Client: Which surface of the target does this minibinder cover? The target is the STAS domain of Rv1739c, a probable sulfate transporter from Mycobacterium tuberculosis.

Target sequence: DYPQAKRVPGLVVYRYDAPLCFANAEDFRRRALTVVDQDPGQVEWFVLNAESNVEVDLTALDALDQLRTELLRRGIVFAMARVKQDLRESLRAASLLDKIGEDHIFMTLPTAVQAF

Starting binder: SRKDLIAALREAEAALKERAPTASDEGYVTAVYRIPSEYYENDYTEVFVSANASGKVRVEIFDDDGNDDSFDEKTYEFKSFEEFGAFLN

A model of the two together, with the target as the first chain:
């Protein structure tokens, strides 16, 4: 029998395991785009696993919006998973929640994959 | 099945050794796999394997527990690809 495990194509899932702030926001954005650039397939969705990004400053919010905008220019959906309440409110206050779309904000990784 | 899970994890190991260096010490690239359920039609075990540029690895397994809207979750952390590889043997 063939192994039945199948890699999910077109999906990049990325986690940045540090608080996002002015000191690392640009590095985060550049590295995320590099991961997309180095993916061998046709990327359809980029999902940020935001479990470590509870508190963000304005520079980090700008970097998230810039990443979203560049991904959109490339035809790539920007989605977020494991978005905790504090981050969700920061996204709302910055008017970024509406730009991402609440249907692309997920509580868990499996639900993001199922929506994809 | 256990064989399918190990196969997915071994493929993830190979893929992440190649791709994770493009990230950073804080950035983790994730390989995502689905394994069809042996017990429940149209259900999946979903496996998320992530690694950073330093070779730290996390495995997250979300298994269907037979209930709607729920799953069993297991999480494993490894300090290196060497430790991850040893776990698979």
């Amino acid at each position: 029998d063939y192994p039945q495990a199948k890699r999910v194509p077109g999906l990049v899932v990325y986690r940045y395991d540090a608080p996002l702030c002015f000191a690392n926001a640009e590095d985060f954005r550049r590295r995320a785009l590099t991961v997309v650039d180095q993916d061998p397939g046709q990327v359809e969705w980029f999902v940020l696993n935001a479990e470590s990004n509870v508190e963000v400053d304005l520079t980090a919010l700008d970097a998230l919006d810039q990443l979203r905008t560049e991904l959109l220019r490339r035809g790539i959906v920007f989605a977020m998973a494991r978005v905790k309440q504090d981050l969700r409110e920061s996204l709302r206050a910055a008017s970024l929640l509406d730009k991402i779309g609440e249907d692309h904000i997920f509580m868990t990784l499996p639900t993001a994959v199922q929506a994809f | 099945s256990r064989k399918d899970l190990i196969a997915a994890l071994r493929e993830a190991e190979a893929a992440l050794k190649e791709r994770a260096p493009t990230a950073s010490d804080e950035g983790y690239v994730t390989a995502v796999y689905r394994i069809p359920s042996e017990y429940y039609e149209n259900d999946y075990t979903e496996v998320f394997v992530s690694a950073n540029a330093s070779g730290k690895v996390r495995v997250e397994i979300f298994d269907d527990d037979g209930n709607d809207d729920s799953f069993d979750e297991k999480t494993y952390e490894f300090k290196s690809f060497e430790e991850f590889g040893a776990f698979l043997n």

Consultant: It covers the N-terminal loop, a strand, the neighbouring helices and a charged patch. Every structure and binding outcome here is computed, not measured. Each step changes the incumbent, the best binder so far, and is compared with it.

Client: What comes of E to N at position 26 and P to E at position 36?

Consultant: Computed binding is about the same, so the start remains the incumbent. In a binder loop, N26 keeps the backbone hydrogen bond to target D17 and removes a negative charge near target D27. Binder position 36 largely lets go of target Q4. These effects may be small or may cancel.

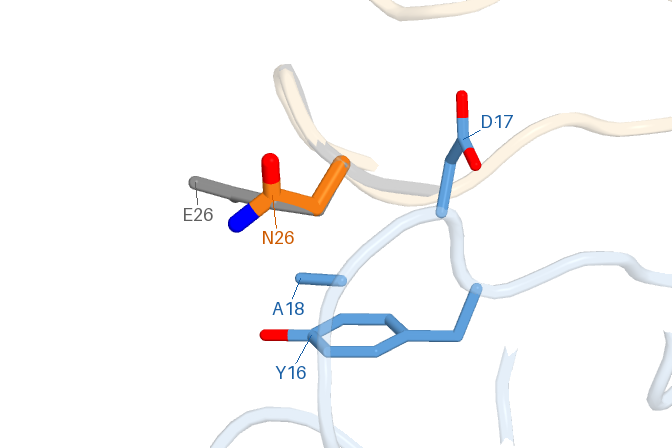
E to N at position 26, with the old side chain gray, the new one orange, and target Y16, D17 and A18 blue. Here and below, any dashes link polar atoms that lie close in one sampled model; some don't hold up in repeat predictions, and the text doesn't count them.

Client: And T to E at position 22 with F to Y at position 62?

Consultant: The pair scores about level and is dropped. Binder E22 still rests against target Q38. Binder Y62 stays on target P110 and adds a hydrogen bond to target R82, without evident net benefit.

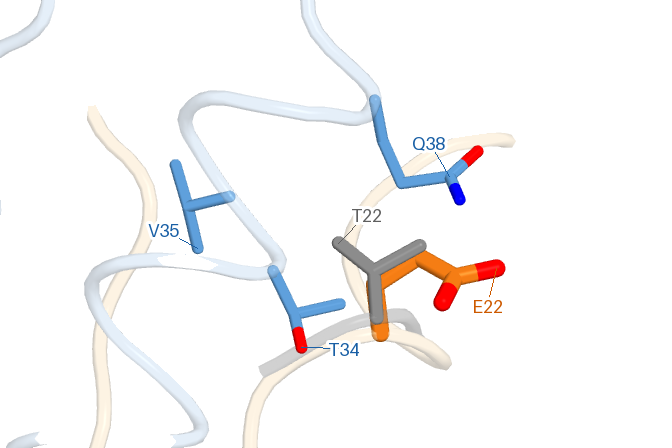
T to E at position 22, beside target T34, V35 and Q38.

Client: What about A to F at position 7 and E to Q at position 26?

Consultant: Predicted binding hardly moves, and neither is kept. On the binder's helix, the larger F7 reaches target P3, which alanine only grazes. Binder Q26 preserves the glutamate's packing and backbone bond, suggesting that charge matters little there.

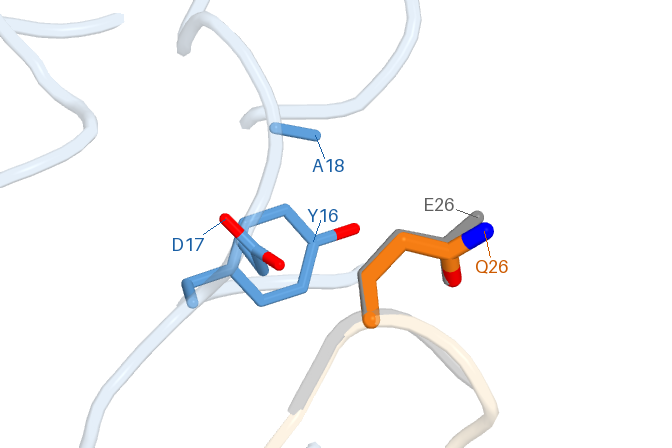
E to Q at position 26, with target Y16, D17 and A18.

Client: How do E to L at position 26 and F to W at position 48 fare?

Consultant: They score far below the incumbent. Binder L26 keeps the same packing and backbone bond. On the binder's second strand, W48 trades target P110 for V13, while binder T30 loses a hydrogen bond to that valine. The bulky indole may disturb the strand pairing, though it is not tested alone.

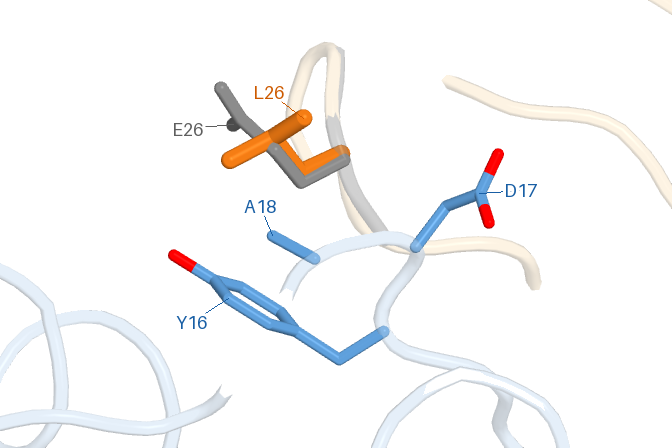
E to L at position 26, with target Y16, D17 and A18.

Client: What follows from T to D at position 22 and G to A at position 27?

Consultant: The modelled interaction gets weaker. Binder A27 gains contact with target Y14, but binder D22 gives up the packing on target Q38, and binder D4 and T30 each lose a hydrogen bond. Aspartate, short and generally unfavorable in helices, may be the liability.

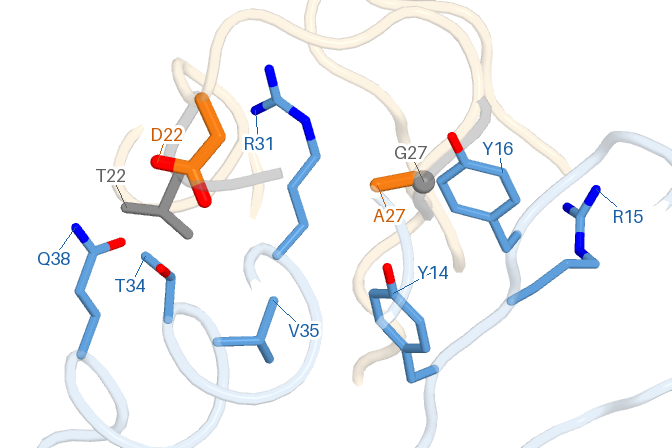
T to D at position 22 and G to A at position 27, with target Y14, Y16, R31 and Q38 among those drawn.

Client: Take I to L at position 35 with R to N at position 58.

Consultant: Computed binding goes down. Binder L35 meets target A5 just as isoleucine does. Binder N58 hydrogen-bonds to target R15 but forfeits the salt bridge to target E51, which seems the likelier cost.

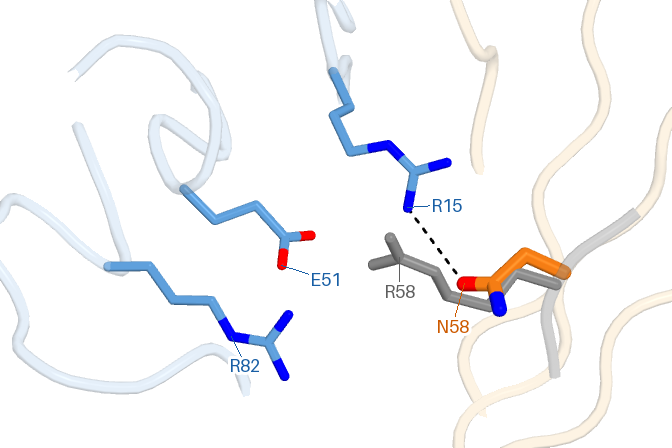
R to N at position 58, near target R15, E51 and R82.

Client: And G to A at position 27 with D to V at position 64?

Consultant: This step scores above the incumbent, and both changes carry forward. Where glycine makes scant contact, the methyl of binder A27 nestles against target Y14, Y16 and R31, plausibly filling a small hollow. Binder V64 only brushes target P110, but valine suits a strand better than aspartate, so either change could contribute.

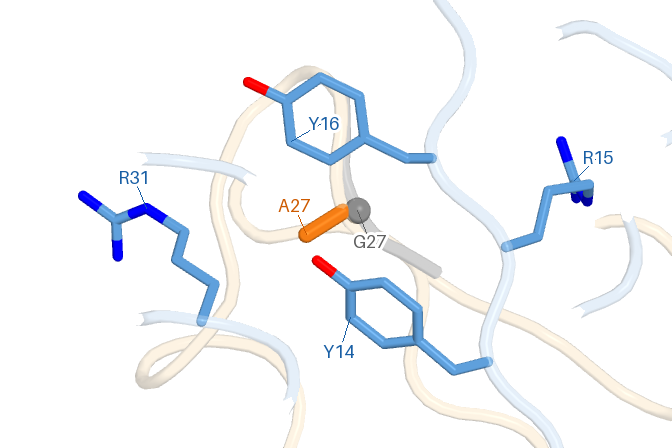
G to A at position 27, among target Y14, R15, Y16 and R31.

Client: What about Y to H at position 28 and Y to W at position 44?

Consultant: The pair is inferior by the score. Binder H28 adds hydrogen bonds to target R15 and D17, while binder W44 replaces a hydrogen bond to target Q114 with packing. New polar bonds may not repay the cost of shedding water, but the two changes cannot be separated.

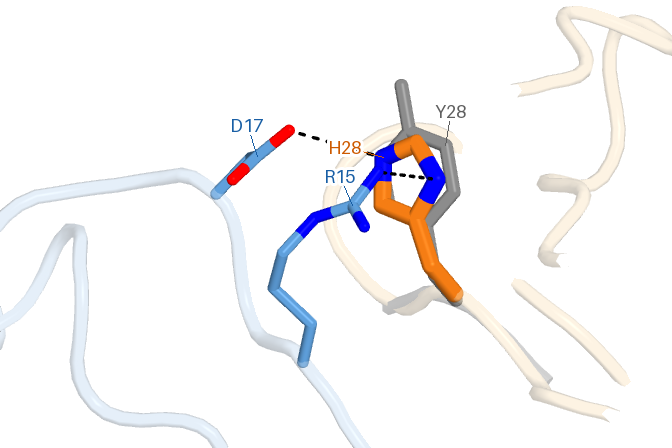
Y to H at position 28, with target R15 and D17.

Client: How about A to I at position 8 and R to Y at position 34?

Consultant: The modelled interaction is essentially unchanged, so the incumbent stays. Binder I8 makes fuller contact with target A5. Binder Y34 retains the bond to target K6, which runs between backbones and needs no particular side chain.

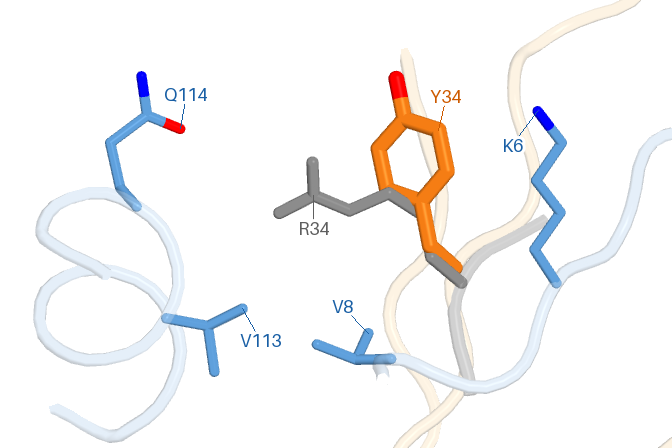
R to Y at position 34, with target K6, V8, V113 and Q114.

Client: Consider D to E at position 4 and V to I at position 49.

Consultant: They are predicted to diminish binding. The longer binder E4 adds a hydrogen bond to target Q4, and binder position 49 has no lasting target contact either way. The binder loses contacts with target R31, V35 and Q38, but the local contacts do not explain why.

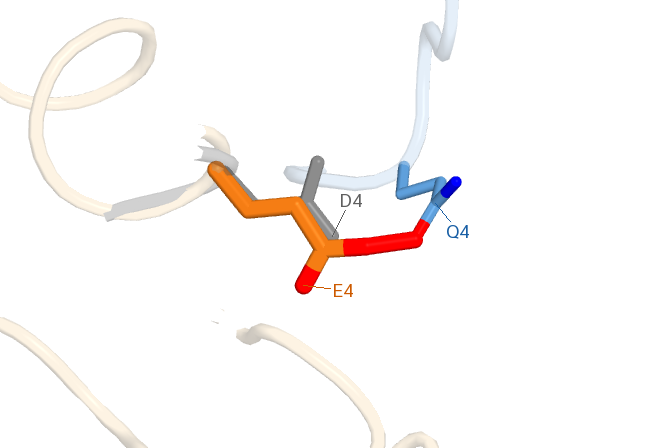
D to E at position 4, beside target Q4.

Client: What happens with E to N at position 26 and R to Y at position 58?

Consultant: Computed binding goes down sharply. Binder N26 adds a hydrogen bond to target Y16, and binder Y58 adds one to target D17, but the salt bridge to target E51 disappears. N26 appears harmless in the first step, and both replacements of binder R58 accompany a decline, which points to the lost arginine.

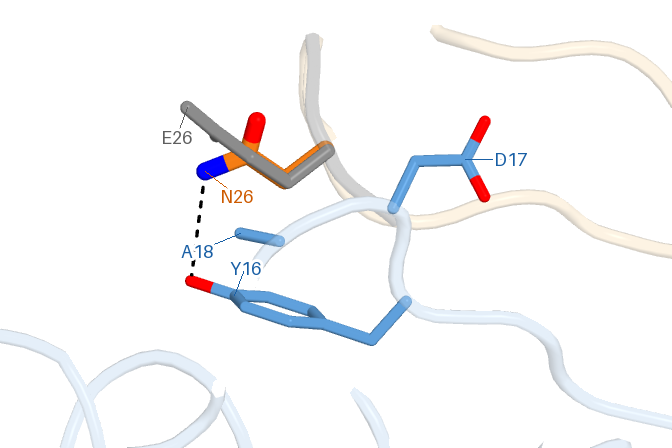
E to N at position 26, with target Y16, D17 and A18.

Client: And S to D at position 24 with V to W at position 32?

Consultant: That variant is far inferior by the score. Binder D24 gains a salt bridge to target R31 but sits near the negative target D27. Binder W32 loses valine's backbone bond to target V8 and its packing on target V13, reaching target L11 and V113 instead. The large ring may pry the backbones apart.

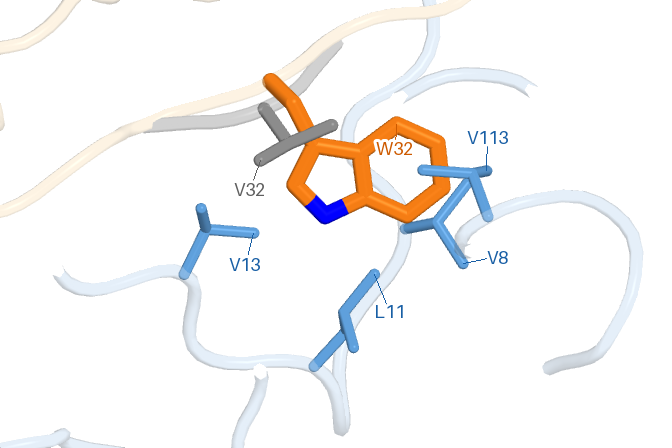
V to W at position 32, among target V8, L11, V13 and V113.

Client: What of P to N at position 36 and E to A at position 46?

Consultant: They score slightly below the incumbent. Binder position 36 only skims target Q4 in either form. Binder A46 no longer reaches target V113 as glutamate does, so lost packing is a reasonable explanation.

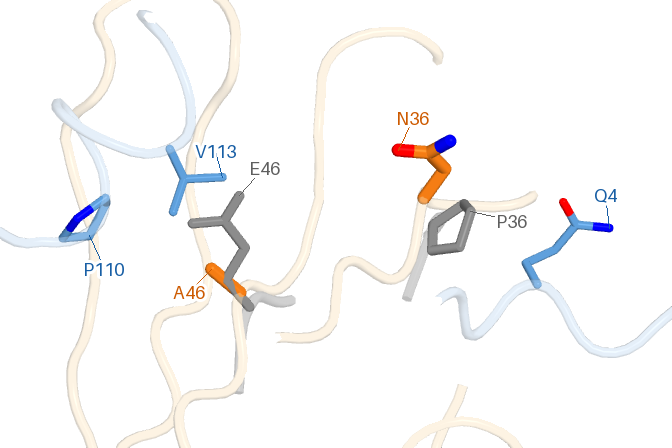
E to A at position 46 and P to N at position 36, with target Q4, P110 and V113.

Client: How do S to E at position 24 and S to Q at position 50 compare?

Consultant: The modelled interaction weakens. Binder Q50 keeps the hydrogen bond to target R15. Binder E24, like aspartate, pairs with target R31 while approaching target D27, and in both steps binder R19 loses its salt bridge to target D39. An acid may fit poorly here, although neither is tested alone.

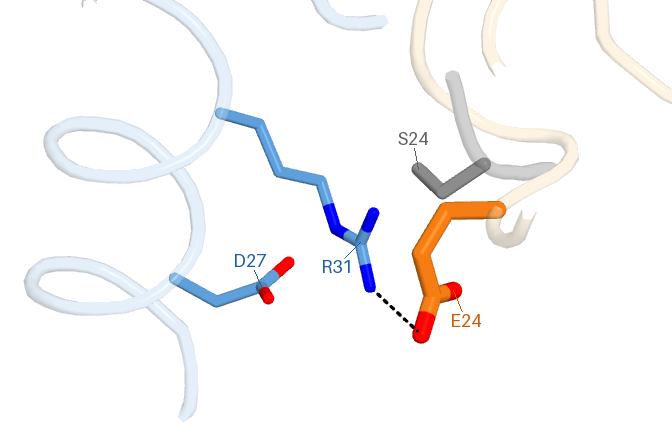
S to E at position 24, near target D27 and R31.

Client: What about R to K at position 19 and E to D at position 60?

Consultant: Computed binding goes down a little. Binder K19 loses arginine's salt bridge to target D39 and its bond to the backbone of target V35. Binder D60 loses the bridge to target R82. Both charges are preserved, so reach and geometry probably matter.

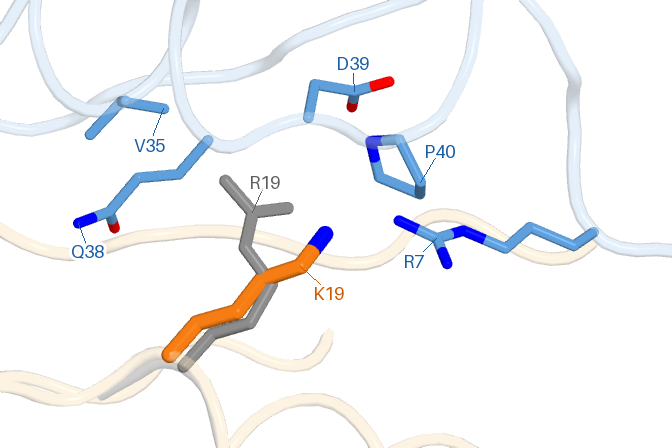
R to K at position 19, with target R7, V35, Q38, D39 and P40.

Client: Take A to E at position 15 with A to L at position 23.

Consultant: These are predicted to boost binding, and both join the incumbent. From the binder's helix, E15 forms a salt bridge to target R7, where alanine makes no stable contact. Binder L23 gives up a backbone bond to target R31 but lies against target T34 and V35. Charge pairing and nonpolar burial may both help.

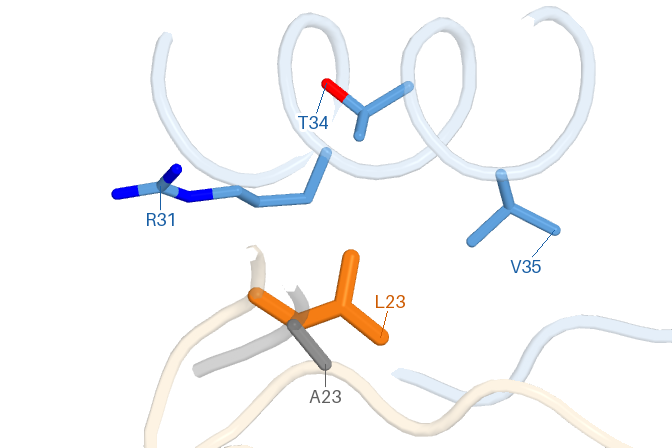
A to L at position 23, beside target R31, T34 and V35.

Client: And A to L at position 27 with V to Y at position 29?

Consultant: The result scores below the incumbent. Binder L27 touches the same target residues as alanine, despite its bulk. Binder Y29 leaves target V35 for target Y14 and R7, while binder R19 and T22 lose hydrogen bonds to the target helix. Crowding is a plausible cause.

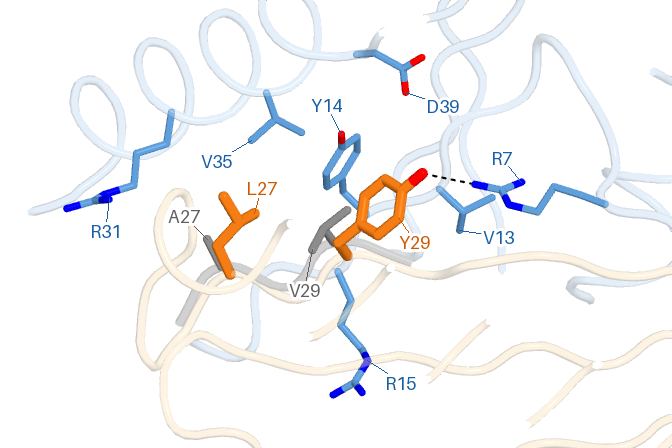
A to L at position 27 and V to Y at position 29, with target R7, Y14, R31 and V35 among those drawn.

Client: What comes of E to L at position 46 and D to G at position 69?

Consultant: The modelled interaction gets slightly stronger, making this the incumbent. Binder L46 covers target P110 as well as V113, a nonpolar patch that should suit leucine better than glutamate. Binder position 69 remains marginal to target Q114, though its contribution cannot be excluded.

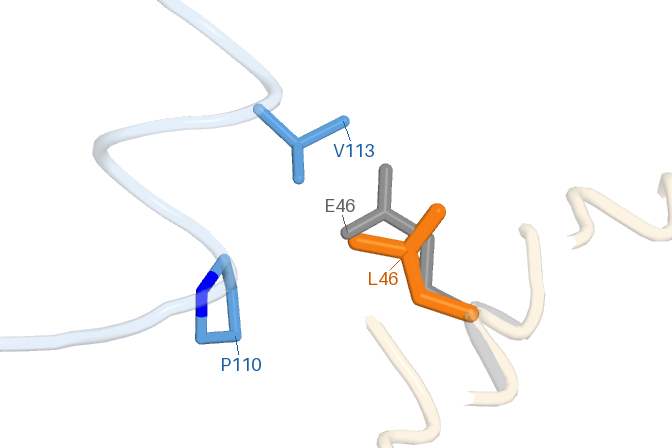
E to L at position 46, with target P110 and V113.

Client: How about R to Y at position 34 and V to I at position 64?

Consultant: That step is slightly inferior by the score, so neither is kept. Binder Y34 holds the backbone bond to target K6, and binder I64 settles onto target P110. Elsewhere binder R19 loses its salt bridge to target D39, with no clear link to either change.

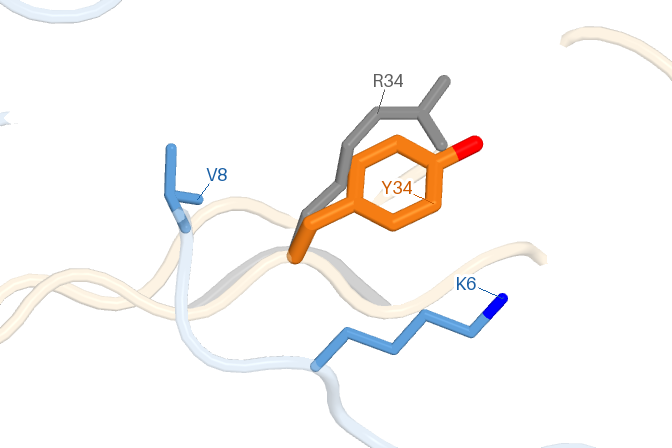
R to Y at position 34, beside target K6 and V8.

Client: Which design stands highest overall?

Consultant: The one with binder E15, L23, A27, L46, V64 and G69. It scores far above the start, and its interface is predicted with confidence.

Its sequence: SRKDLIAALREAEAELKERAPTLSDEAYVTAVYRIPSEYYENDYTLVFVSANASGKVRVEIFDVDGNDGSFDEKTYEFKSFEEFGAFLN

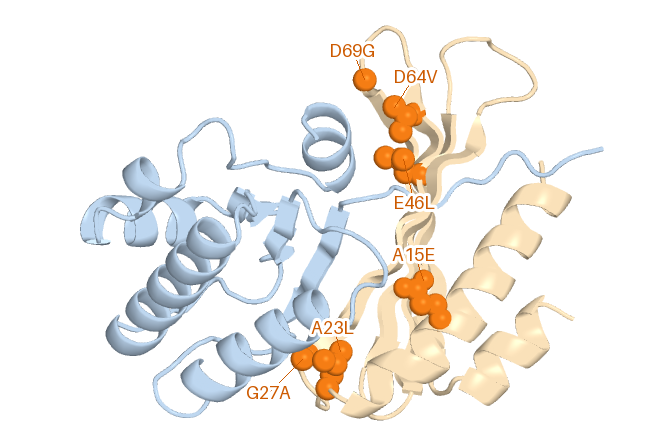
The whole final complex, with the target pale blue, the binder pale orange, and side chains that differ from the start as orange spheres.

Client: What does this target want from a binder?

Consultant: The predictions favor a backbone that runs along the target, with binder positions 26, 28, 30, 32 and 34 bonding to target D17, R15, V13, V8 and K6, respectively. On that binder strand they favor compact side chains: alanine at 27 and valine at 29 and 32.

They also favor nonpolar cover for the flanking helices, with binder L23 on target T34 and V35, and binder L46, F48 and F62 over the patch of target L109, P110 and V113. Long charged side chains complete the interface: binder E15 meets target R7, binder R19 meets target D39, binder R58 meets target E51, and binder E60 and E73 meet target R82.

Because the changes come in pairs, each preference is an inference. With that caution, the predictions argue against tryptophan at binder positions 32 and 48, added bulk at 27 and 29 together, acids at 24, replacing the arginine at 58, and shortening the salt-bridging side chains at 19 and 60.